# Designing a minibinder against a frog NUDT7-like protein

A protein surface that mixes hydrophobic side chains, charges and exposed backbone poses a chemical problem. Covering a nonpolar group releases water favorably, but covering a polar one is costly unless the binder replaces its hydrogen bonds. The surface here belongs to peroxisomal coenzyme A diphosphatase NUDT7-like isoform X1 from *Hyperolius riggenbachi*, and the binder has 68 residues and four strands. All structures and binding outcomes here are computed predictions, not measurements.

Target sequence, which may be one domain of the protein: MSVMTTAGAQAEDQQSLRKKLKTLMSRYNVGSRFANIPLQKASILLPVVIKEGRLHTILTVRSMKLSVMPGQVCFPGGRQDPGDQDYVETALRESREEIGLCPNQVEVIGNFVPCISMPPAVYVVTPVVGIVEDTFQPTSNPKEVTDVLCIPLEFFLSRDHCTVVVCMSEQ

Starting design: MLRVIEISADSTAEPQDDGTTLIRANATFVIEDVDTGERYVQESELVFIRDGDDAILINQRASRVYRR

Folding the sequences together gives this model.
Amino acid sequence: MSVMTTAGAQAEDQQSLRKKLKTLMSRYNVGSRFANIPLQKASILLPVVIKEGRLHTILTVRSMKLSVMPGQVCFPGGRQDPGDQDYVETALRESREEIGLCPNQVEVIGNFVPCISMPPAVYVVTPVVGIVEDTFQPTSNPKEVTDVLCIPLEFFLSRDHCTVVVCMSEQ
Amino acid sequence: MLRVIEISADSTAEPQDDGTTLIRANATFVIEDVDTGERYVQESELVFIRDGDDAILINQRASRVYRR
């Protein structure tokens, strides 16, 4: 019996991982259960990218010119606008604006219990989980975002990893 | 321009009744202004649910930022 190569296993893993992520998400998805809390609304996208059989996420570094949390590392997202239909649309609109992620490049698989942001204003923040196409190439909007990071989830799930992230635009 | 130059993390694991594991990762980002060389450190908590080899990120908690 021959031993399968790592490359073959990784190709099969992508479709299997997408299905497993949807199944796991279905156990924790709260849907619109908390949509009627009488506070101002915001959403973030928790993106998952499957690259070569491994899970990654995408984070941004906020512009120093922003009034709220300048220079901080955060997920794409922002406040609900009057034209947004729901918290999912907020997450997708902000992701498009900040990193160029088109809605057709992401499959939303659910959302978790919202959290409450702290002053100066209190917001209900809904974390929307989406599987992002592995062909997506982030395009940062320099008015809002100064850096975009794609980080393996394994990094956060294990101890003592250090990574130097280099911007590709330095070619 | 700000750029993340280093990331580190520690995590703790909390088994759940349904067989999944709650993972809380304390992430540290070192951010450098490439024009001035000044560095900032951000500490954030990321929360995951793990089931076997699979995990999903479910939350991000409070950040602390300080100059280094």

Each trial mutates the parent, meaning the best design so far, and is compared with it. Target residues are always identified as such; all others belong to the binder.

## Trial 1: R50K and I58Y

R50, on strand 3, rests against target L157, and I58, on strand 4, against target F112. The pair of mutations is predicted to be tolerated, and the parent stays. K50 only grazes target L157, while Y58 still meets target F112, so position 58 appears to accommodate a ring without an evident gain.

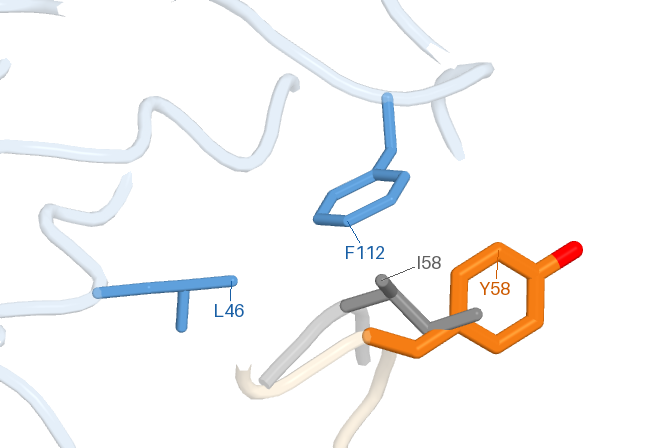
I58Y near target L46 and F112, with the old side chain gray, the new one orange and target residues blue. In every panel, a dashed line is a polar contact in that particular model; the text follows the consensus of the predictions, so the two can differ.

## Trial 2: E6V and D51N

E6, on strand 1, brushes target T163. D51, on strand 3, lies against target L24 and forms a salt bridge with target R27. Removing both charges is predicted to be neutral, and neither mutation is kept. V6 makes only glancing contacts, and N51 retains target L24 but loses the bridge, which may therefore contribute little.

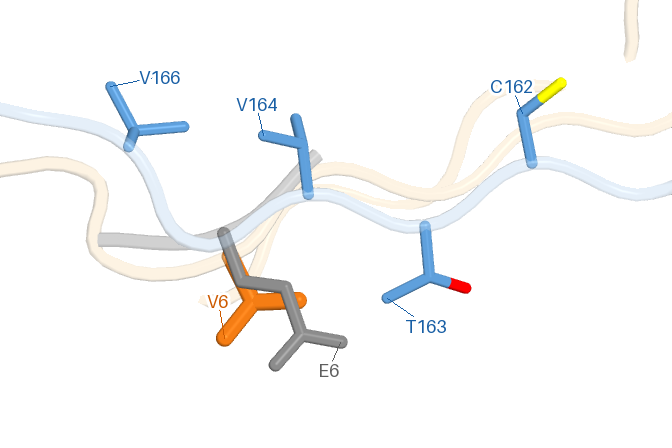
E6V beside target C162, T163, V164 and V166.

## Trial 3: D51L

D51, the partner of target L24 and R27, now becomes hydrophobic. Predicted stability hardly moves, so the parent stands. Like asparagine, leucine keeps the contact with target L24 and gives up the salt bridge. Made alone, this mutation is cleaner evidence that the charge is dispensable, perhaps because water competes well for the ion pair.

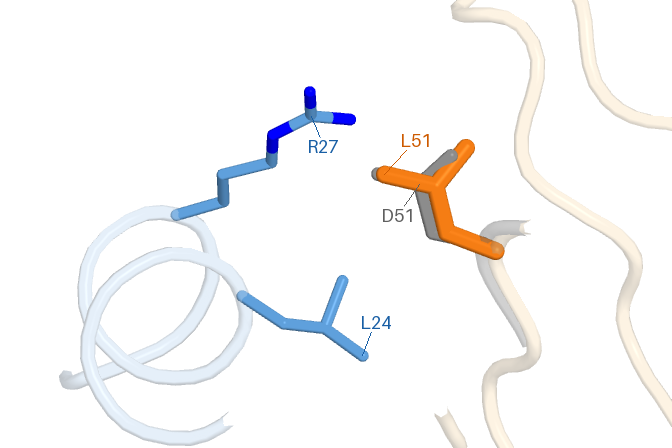
D51L with target L24 and R27.

## Trial 4: R3T

R3, on strand 1, has only faint contact with target D147 and E170. Threonine is predicted to be tolerated but is not adopted. T3 gains a hydrogen bond to target D147, which probably just replaces bonds that both groups would otherwise make with water.

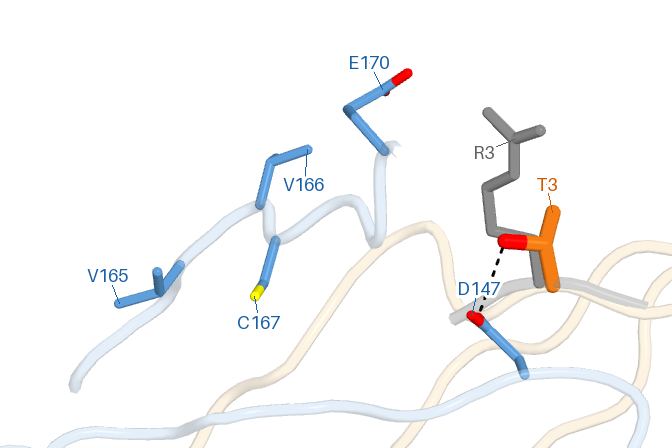
R3T near target D147, V166 and E170.

## Trial 5: D18W and Q42H

Loop residue D18 forms a salt bridge with target R27 and a hydrogen bond with target Y28. Q42, on strand 3, sits against target Q72 and V73 and hydrogen-bonds to the latter's backbone. The predicted effect is neutral, leaving the parent in place. W18 loses both polar links, whereas H42 preserves the glutamine's contacts and seems an adequate stand-in.

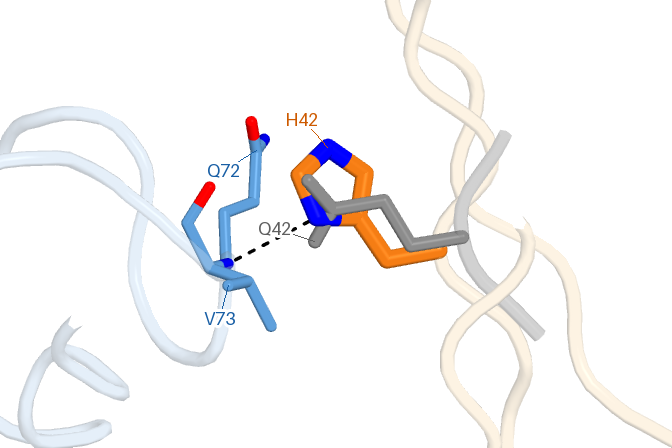
Q42H with target Q72 and V73.

## Trial 6: R3Y and I5V

On strand 1, R3 skims target D147 and E170, and I5 skims target V164 and V165. These mutations are predicted to be tolerated and are not carried forward. Y3 lies against target D147 and Q171, and V5 makes a backbone hydrogen bond with target V166. The added contacts do not explain the unchanged result.

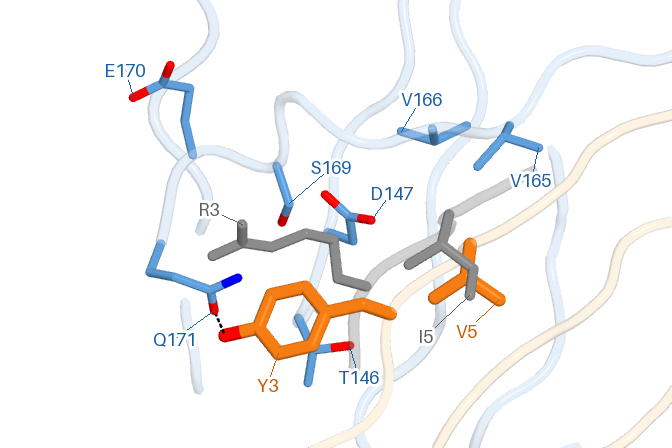
R3Y and I5V near target D147, V165, V166 and Q171.

## Trial 7: S8T and Q42A

S8, on strand 1, lightly touches target F155, H161 and C162, while Q42 engages target Q72 and V73. The combination is predicted to destabilize the complex and is dropped.

T8 gains a hydrogen bond to target T163, but A42 loses target Q72 and the bond to the backbone of target V73. I31 also parts from that valine. Since histidine keeps the contacts at 42 and is tolerated, truncation there is the likelier cause, though neither mutation is tested alone.

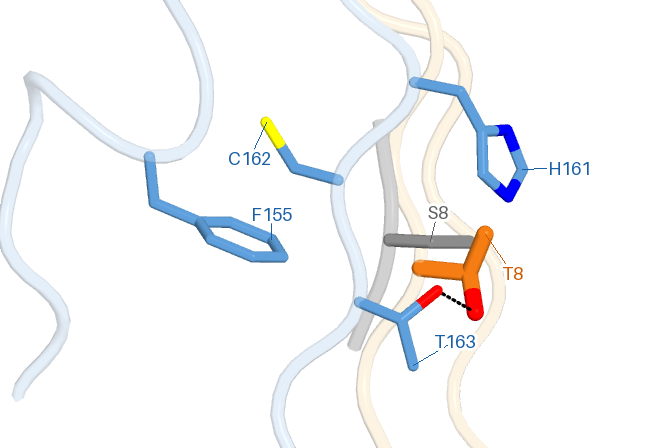
S8T among target F155, H161, C162 and T163.

## Trial 8: I23L and L46M

I23, on strand 2, and L46, on strand 3, cover the target's helical residues L157 and F156, respectively. Together the mutations are predicted to be damaging, and the parent is retained. M46 keeps target F156 and adds target F75, but L23 nearly loses target L157. Poorer fit at 23 may be responsible, as isomers with different branching fill space differently, although methionine could share the blame.

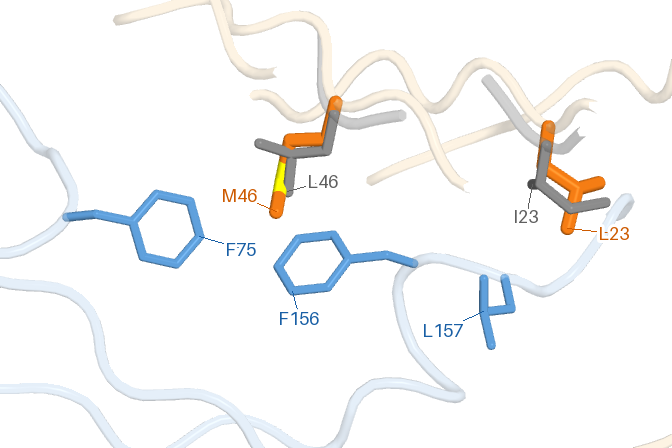
L46M and I23L with target F75, F156 and L157.

## Trial 9: D54E and I56L

On strand 4, D54 leans on target K20, and I56 contacts target L24, M25 and F112. This pair is predicted to stabilize the complex, and the design becomes the parent.

E54 stays against target K20, while L56 keeps the isoleucine's partners and also reaches target L21. Elsewhere, Q60 gains a hydrogen bond to the backbone of target V73. Leucine branches farther from the backbone than isoleucine and plausibly fits this hydrophobic helix face better, but the credit belongs to the pair.

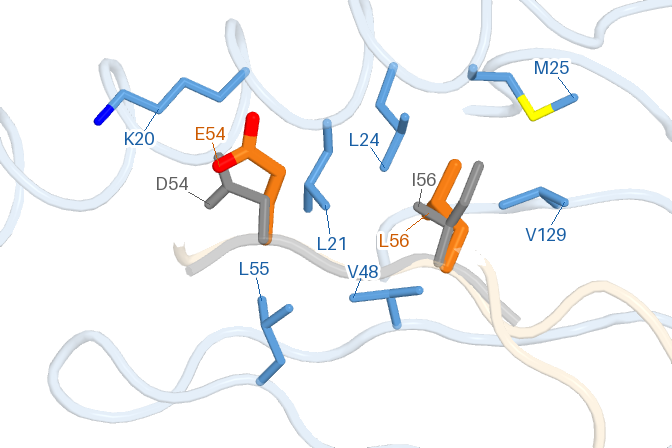
I56L and D54E against target K20, L21, L24 and M25.

## Trial 10: E54A and I58V

The newly installed E54 touches target K20, and I58 touches target F112. Shortening both is predicted to be advantageous, so both mutations pass into the parent.

A54 and V58 keep those partners. D53 now forms a salt bridge with target K20, and S11 gains a hydrogen bond to the backbone of target F156. Smaller side chains may let the binder settle more snugly, though their separate effects are unknown.

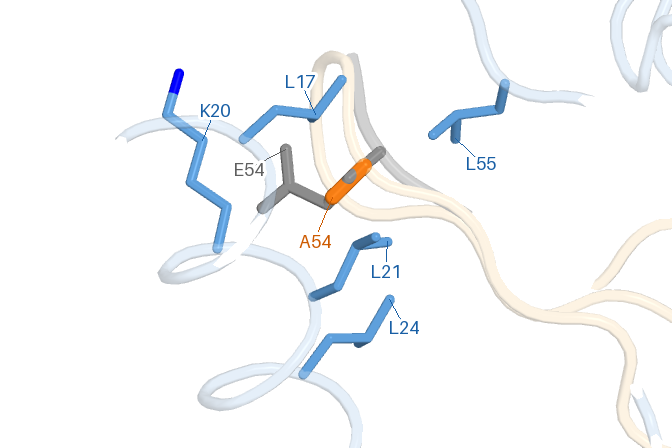
E54A near target L17, K20, L21 and L24.

## Trial 11: S11A

S11, on strand 1, hydrogen-bonds to the target backbone at F156 and S158. Removing its hydroxyl is predicted to be neutral, and serine stays. A11 only grazes that stretch, while A9 picks up target F156 and F48 picks up target L153. This nonpolar contact may offset the lost bonds, or they may be worth little.

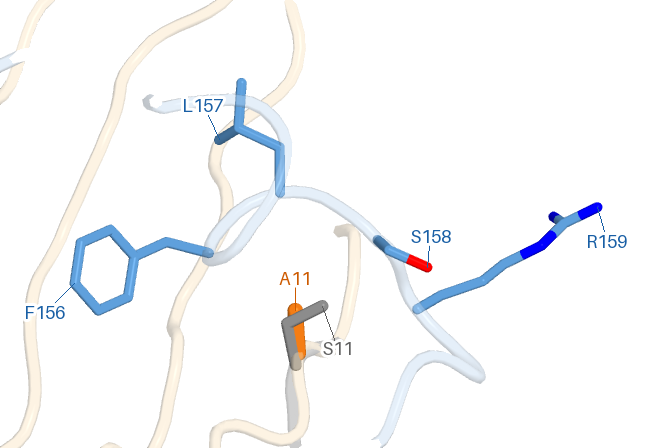
S11A beside target F156, L157, S158 and R159.

## Trial 12: L46N and D53G

L46 rests on target F156, and loop residue D53 pairs with target K20. The mutations are predicted to destabilize the complex, and both are discarded.

N46 scarcely reaches the aromatic ring, G53 cannot form the salt bridge, and S11 and Q60 also lose contacts. A polar amide probably suits this hydrophobic patch poorly, but the lost charge and glycine's flexibility could also contribute.

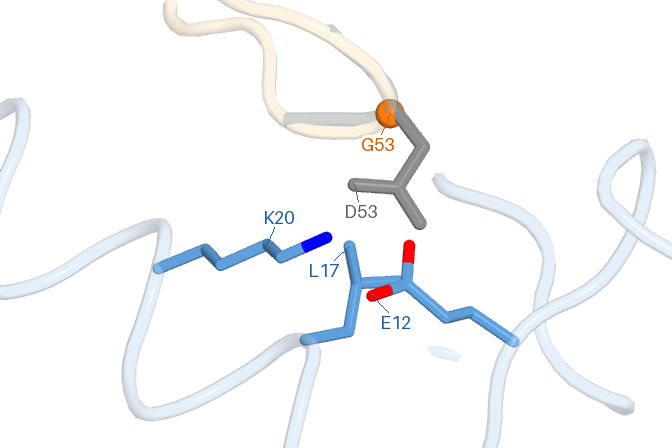
D53G near target E12, L17 and K20.

## Trial 13: S11A and A25S

S11 again gives up the hydroxyl that bonds to target F156 and S158, while A25, on strand 2 against target F156, acquires one. The exchange is predicted to be tolerated, with no change of parent. A11 touches target L157 and bonds backbone to backbone with target S158. S25 stays against target F156 and hydrogen-bonds to its backbone, which may pay for placing a polar group there.

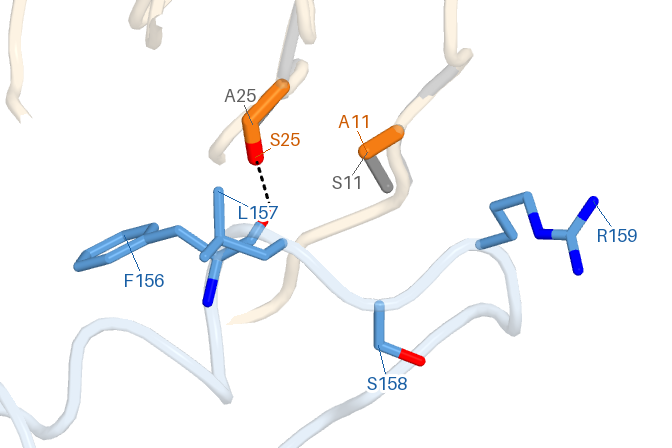
S11A and A25S with target F156, L157, S158 and R159.

## Trial 14: F48I and L56R

F48, on strand 3, covers target F156 and L157, and L56 nestles among target L21, L24, M25 and F112. This combination is predicted to be severely damaging and is rejected.

I48 retains both partners. R56 loses target L21 and M25 and now lies along target L24, Y28 and F112. Putting a charge where isoleucine and leucine both fit is the likeliest cause, since stripping water from arginine is expensive. The loss of the ring at 48 may add to the cost.

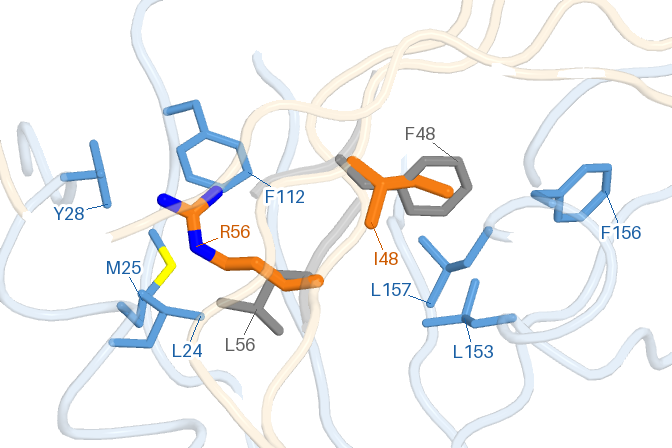
L56R and F48I with target L24, M25, Y28, F112, F156 and L157.

## Trial 15: E6R

In the current parent, E6 lies against target T163. Reversing its charge is predicted to make little difference, so glutamate remains. R6 meets the same threonine. Together with the earlier valine, this suggests that position 6 is largely indifferent to charge.

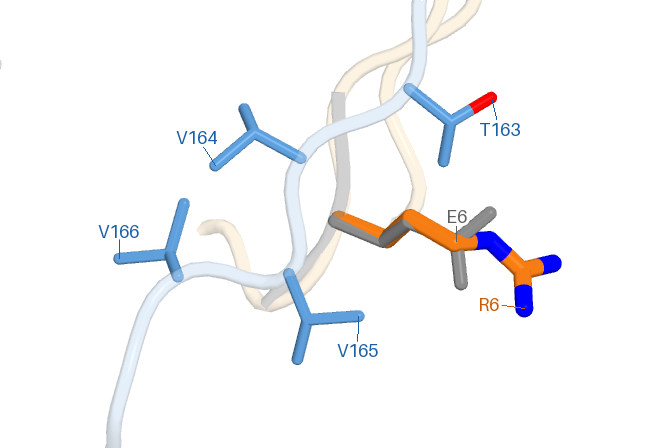
E6R alongside target T163, V164, V165 and V166.

## Trial 16: T20A and Q60L

T20, on strand 2, hydrogen-bonds to target Y28. Q60, on strand 4, bonds to the backbone of target V73 and touches target F75. Nonpolar replacements are predicted to be tolerated, though they are not kept. Both hydrogen bonds disappear, while L60 still meets target F75. Those bonds apparently offer little net benefit, or leucine's hydrophobicity compensates.

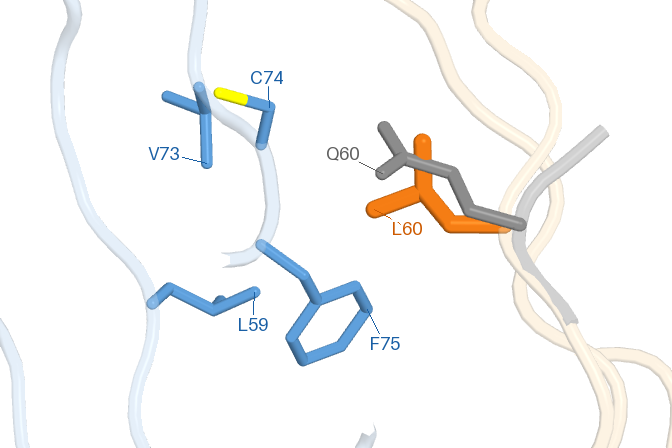
Q60L near target L59, V73, C74 and F75.

## Trial 17: I5L and D10Q

On strand 1, I5 touches target M168 and shares a backbone hydrogen bond with target V166, while D10 contacts and hydrogen-bonds to target H161. The prediction is neutral, and the parent holds. Q10 stays against the histidine without the bond. L5 loses target M168 but keeps the backbone link, which seems to accept valine, isoleucine or leucine alike.

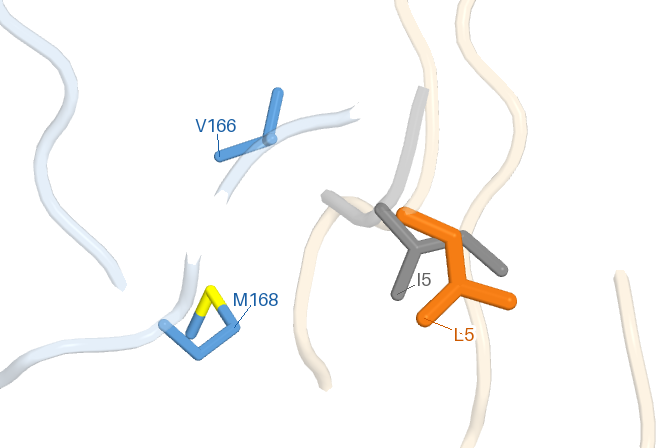
I5L with target V166 and M168.

## Trial 18: E6Q and L46Y

E6 contacts target T163, and L46 contacts target F156. The two mutations are predicted to be tolerated without displacing the parent. Q6 keeps its partner, and Y46 spans target F75 and F156, while Q60 loses its hold on target V73 and F75. Tyrosine may simply trade one contact for another, and its acceptance argues against bulk as the problem in the methionine trial.

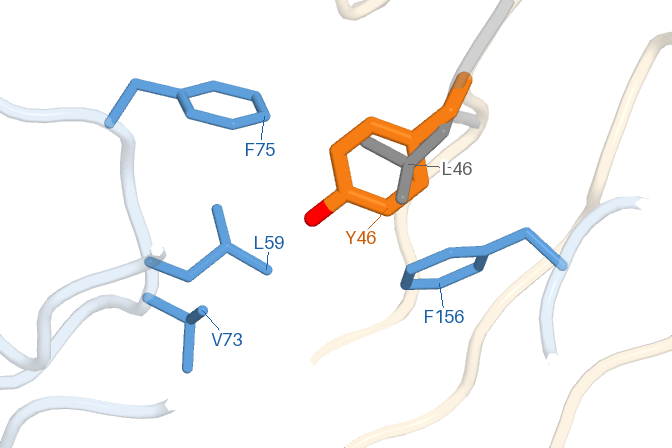
L46Y among target L59, V73, F75 and F156.

## Trial 19: L57P

L57, on strand 4, sits against target L46 and F75. Proline is predicted to stabilize the complex, making this design the new parent.

P57 keeps both partners and adds target V48. Farther away, Y40 gains a hydrogen bond to the backbone of target G71, and F48 reaches target L153. Proline often disrupts strands because it lacks an amide hydrogen and restricts backbone rotation. Here its compact ring may fit the hydrophobic surface while holding the chain in a useful shape.

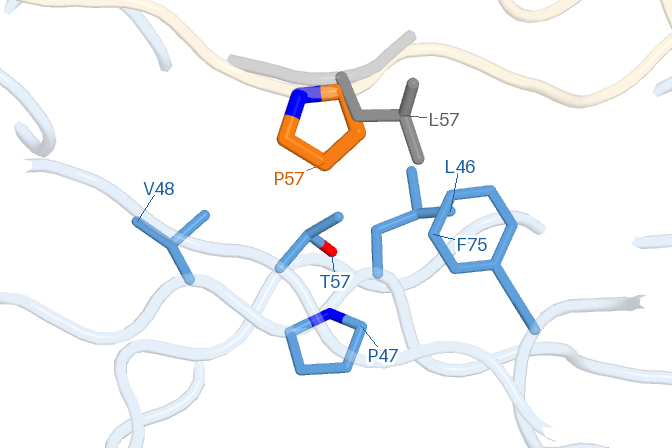
L57P with target L46, P47, V48, T57 and F75.

## The final design: D54A, I56L, L57P and I58V

The design from trial 19 is the best overall, and its complex is predicted to be far more stable than the starting one, with a confidently modelled interface. It inherits I56L from trial 9, A54 (by way of glutamate) and I58V from trial 10, and L57P from trial 19, all on strand 4.

Final design: MLRVIEISADSTAEPQDDGTTLIRANATFVIEDVDTGERYVQESELVFIRDGDAALPVNQRASRVYRR

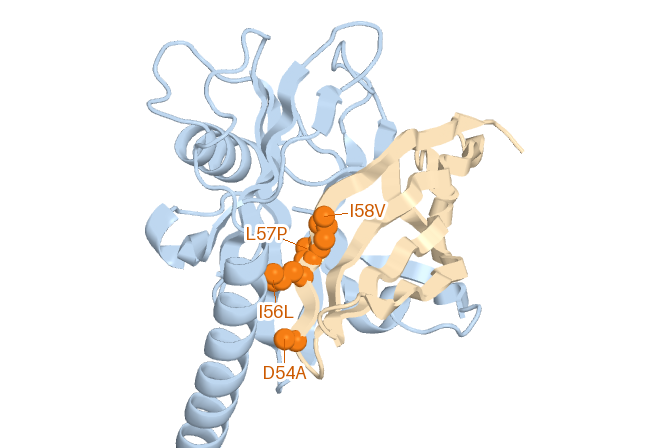
The final complex, with the target pale blue, the binder pale orange and side chains that differ from the start as orange spheres.

## What this target wants from a binder

The predictions favor compact, nonpolar side chains on strand 4: leucine at 56 against target L21, L24, M25 and F112, and proline at 57 against target L46, V48 and F75. Alanine at 54 and valine at 58 flank them. Only the proline's benefit is isolated by a single mutation.

They also favor keeping hydrophobic cover over target F156 and L157, with isoleucine at 23, phenylalanine at 48, and leucine or tyrosine at 46. Position 42 appears to need a side chain that can hydrogen-bond to the backbone of target V73, as glutamine and histidine do. Strand 1 attaches partly through its backbone and accepts varied side chains at 3, 5 and 6. L2, V4, I7, F29 and I31 add nonpolar contacts whose importance is untested.

The changes to avoid, each inferred from a double mutation, are a charge at 56 above all, a small polar residue at 46, truncation at 42 and looser contact at 23. Their companion mutations also remain suspect. Salt bridges to target R27 and several peripheral hydrogen bonds come and go with little predicted effect, so the predictions favor refining hydrophobic fit over simply adding polar contacts.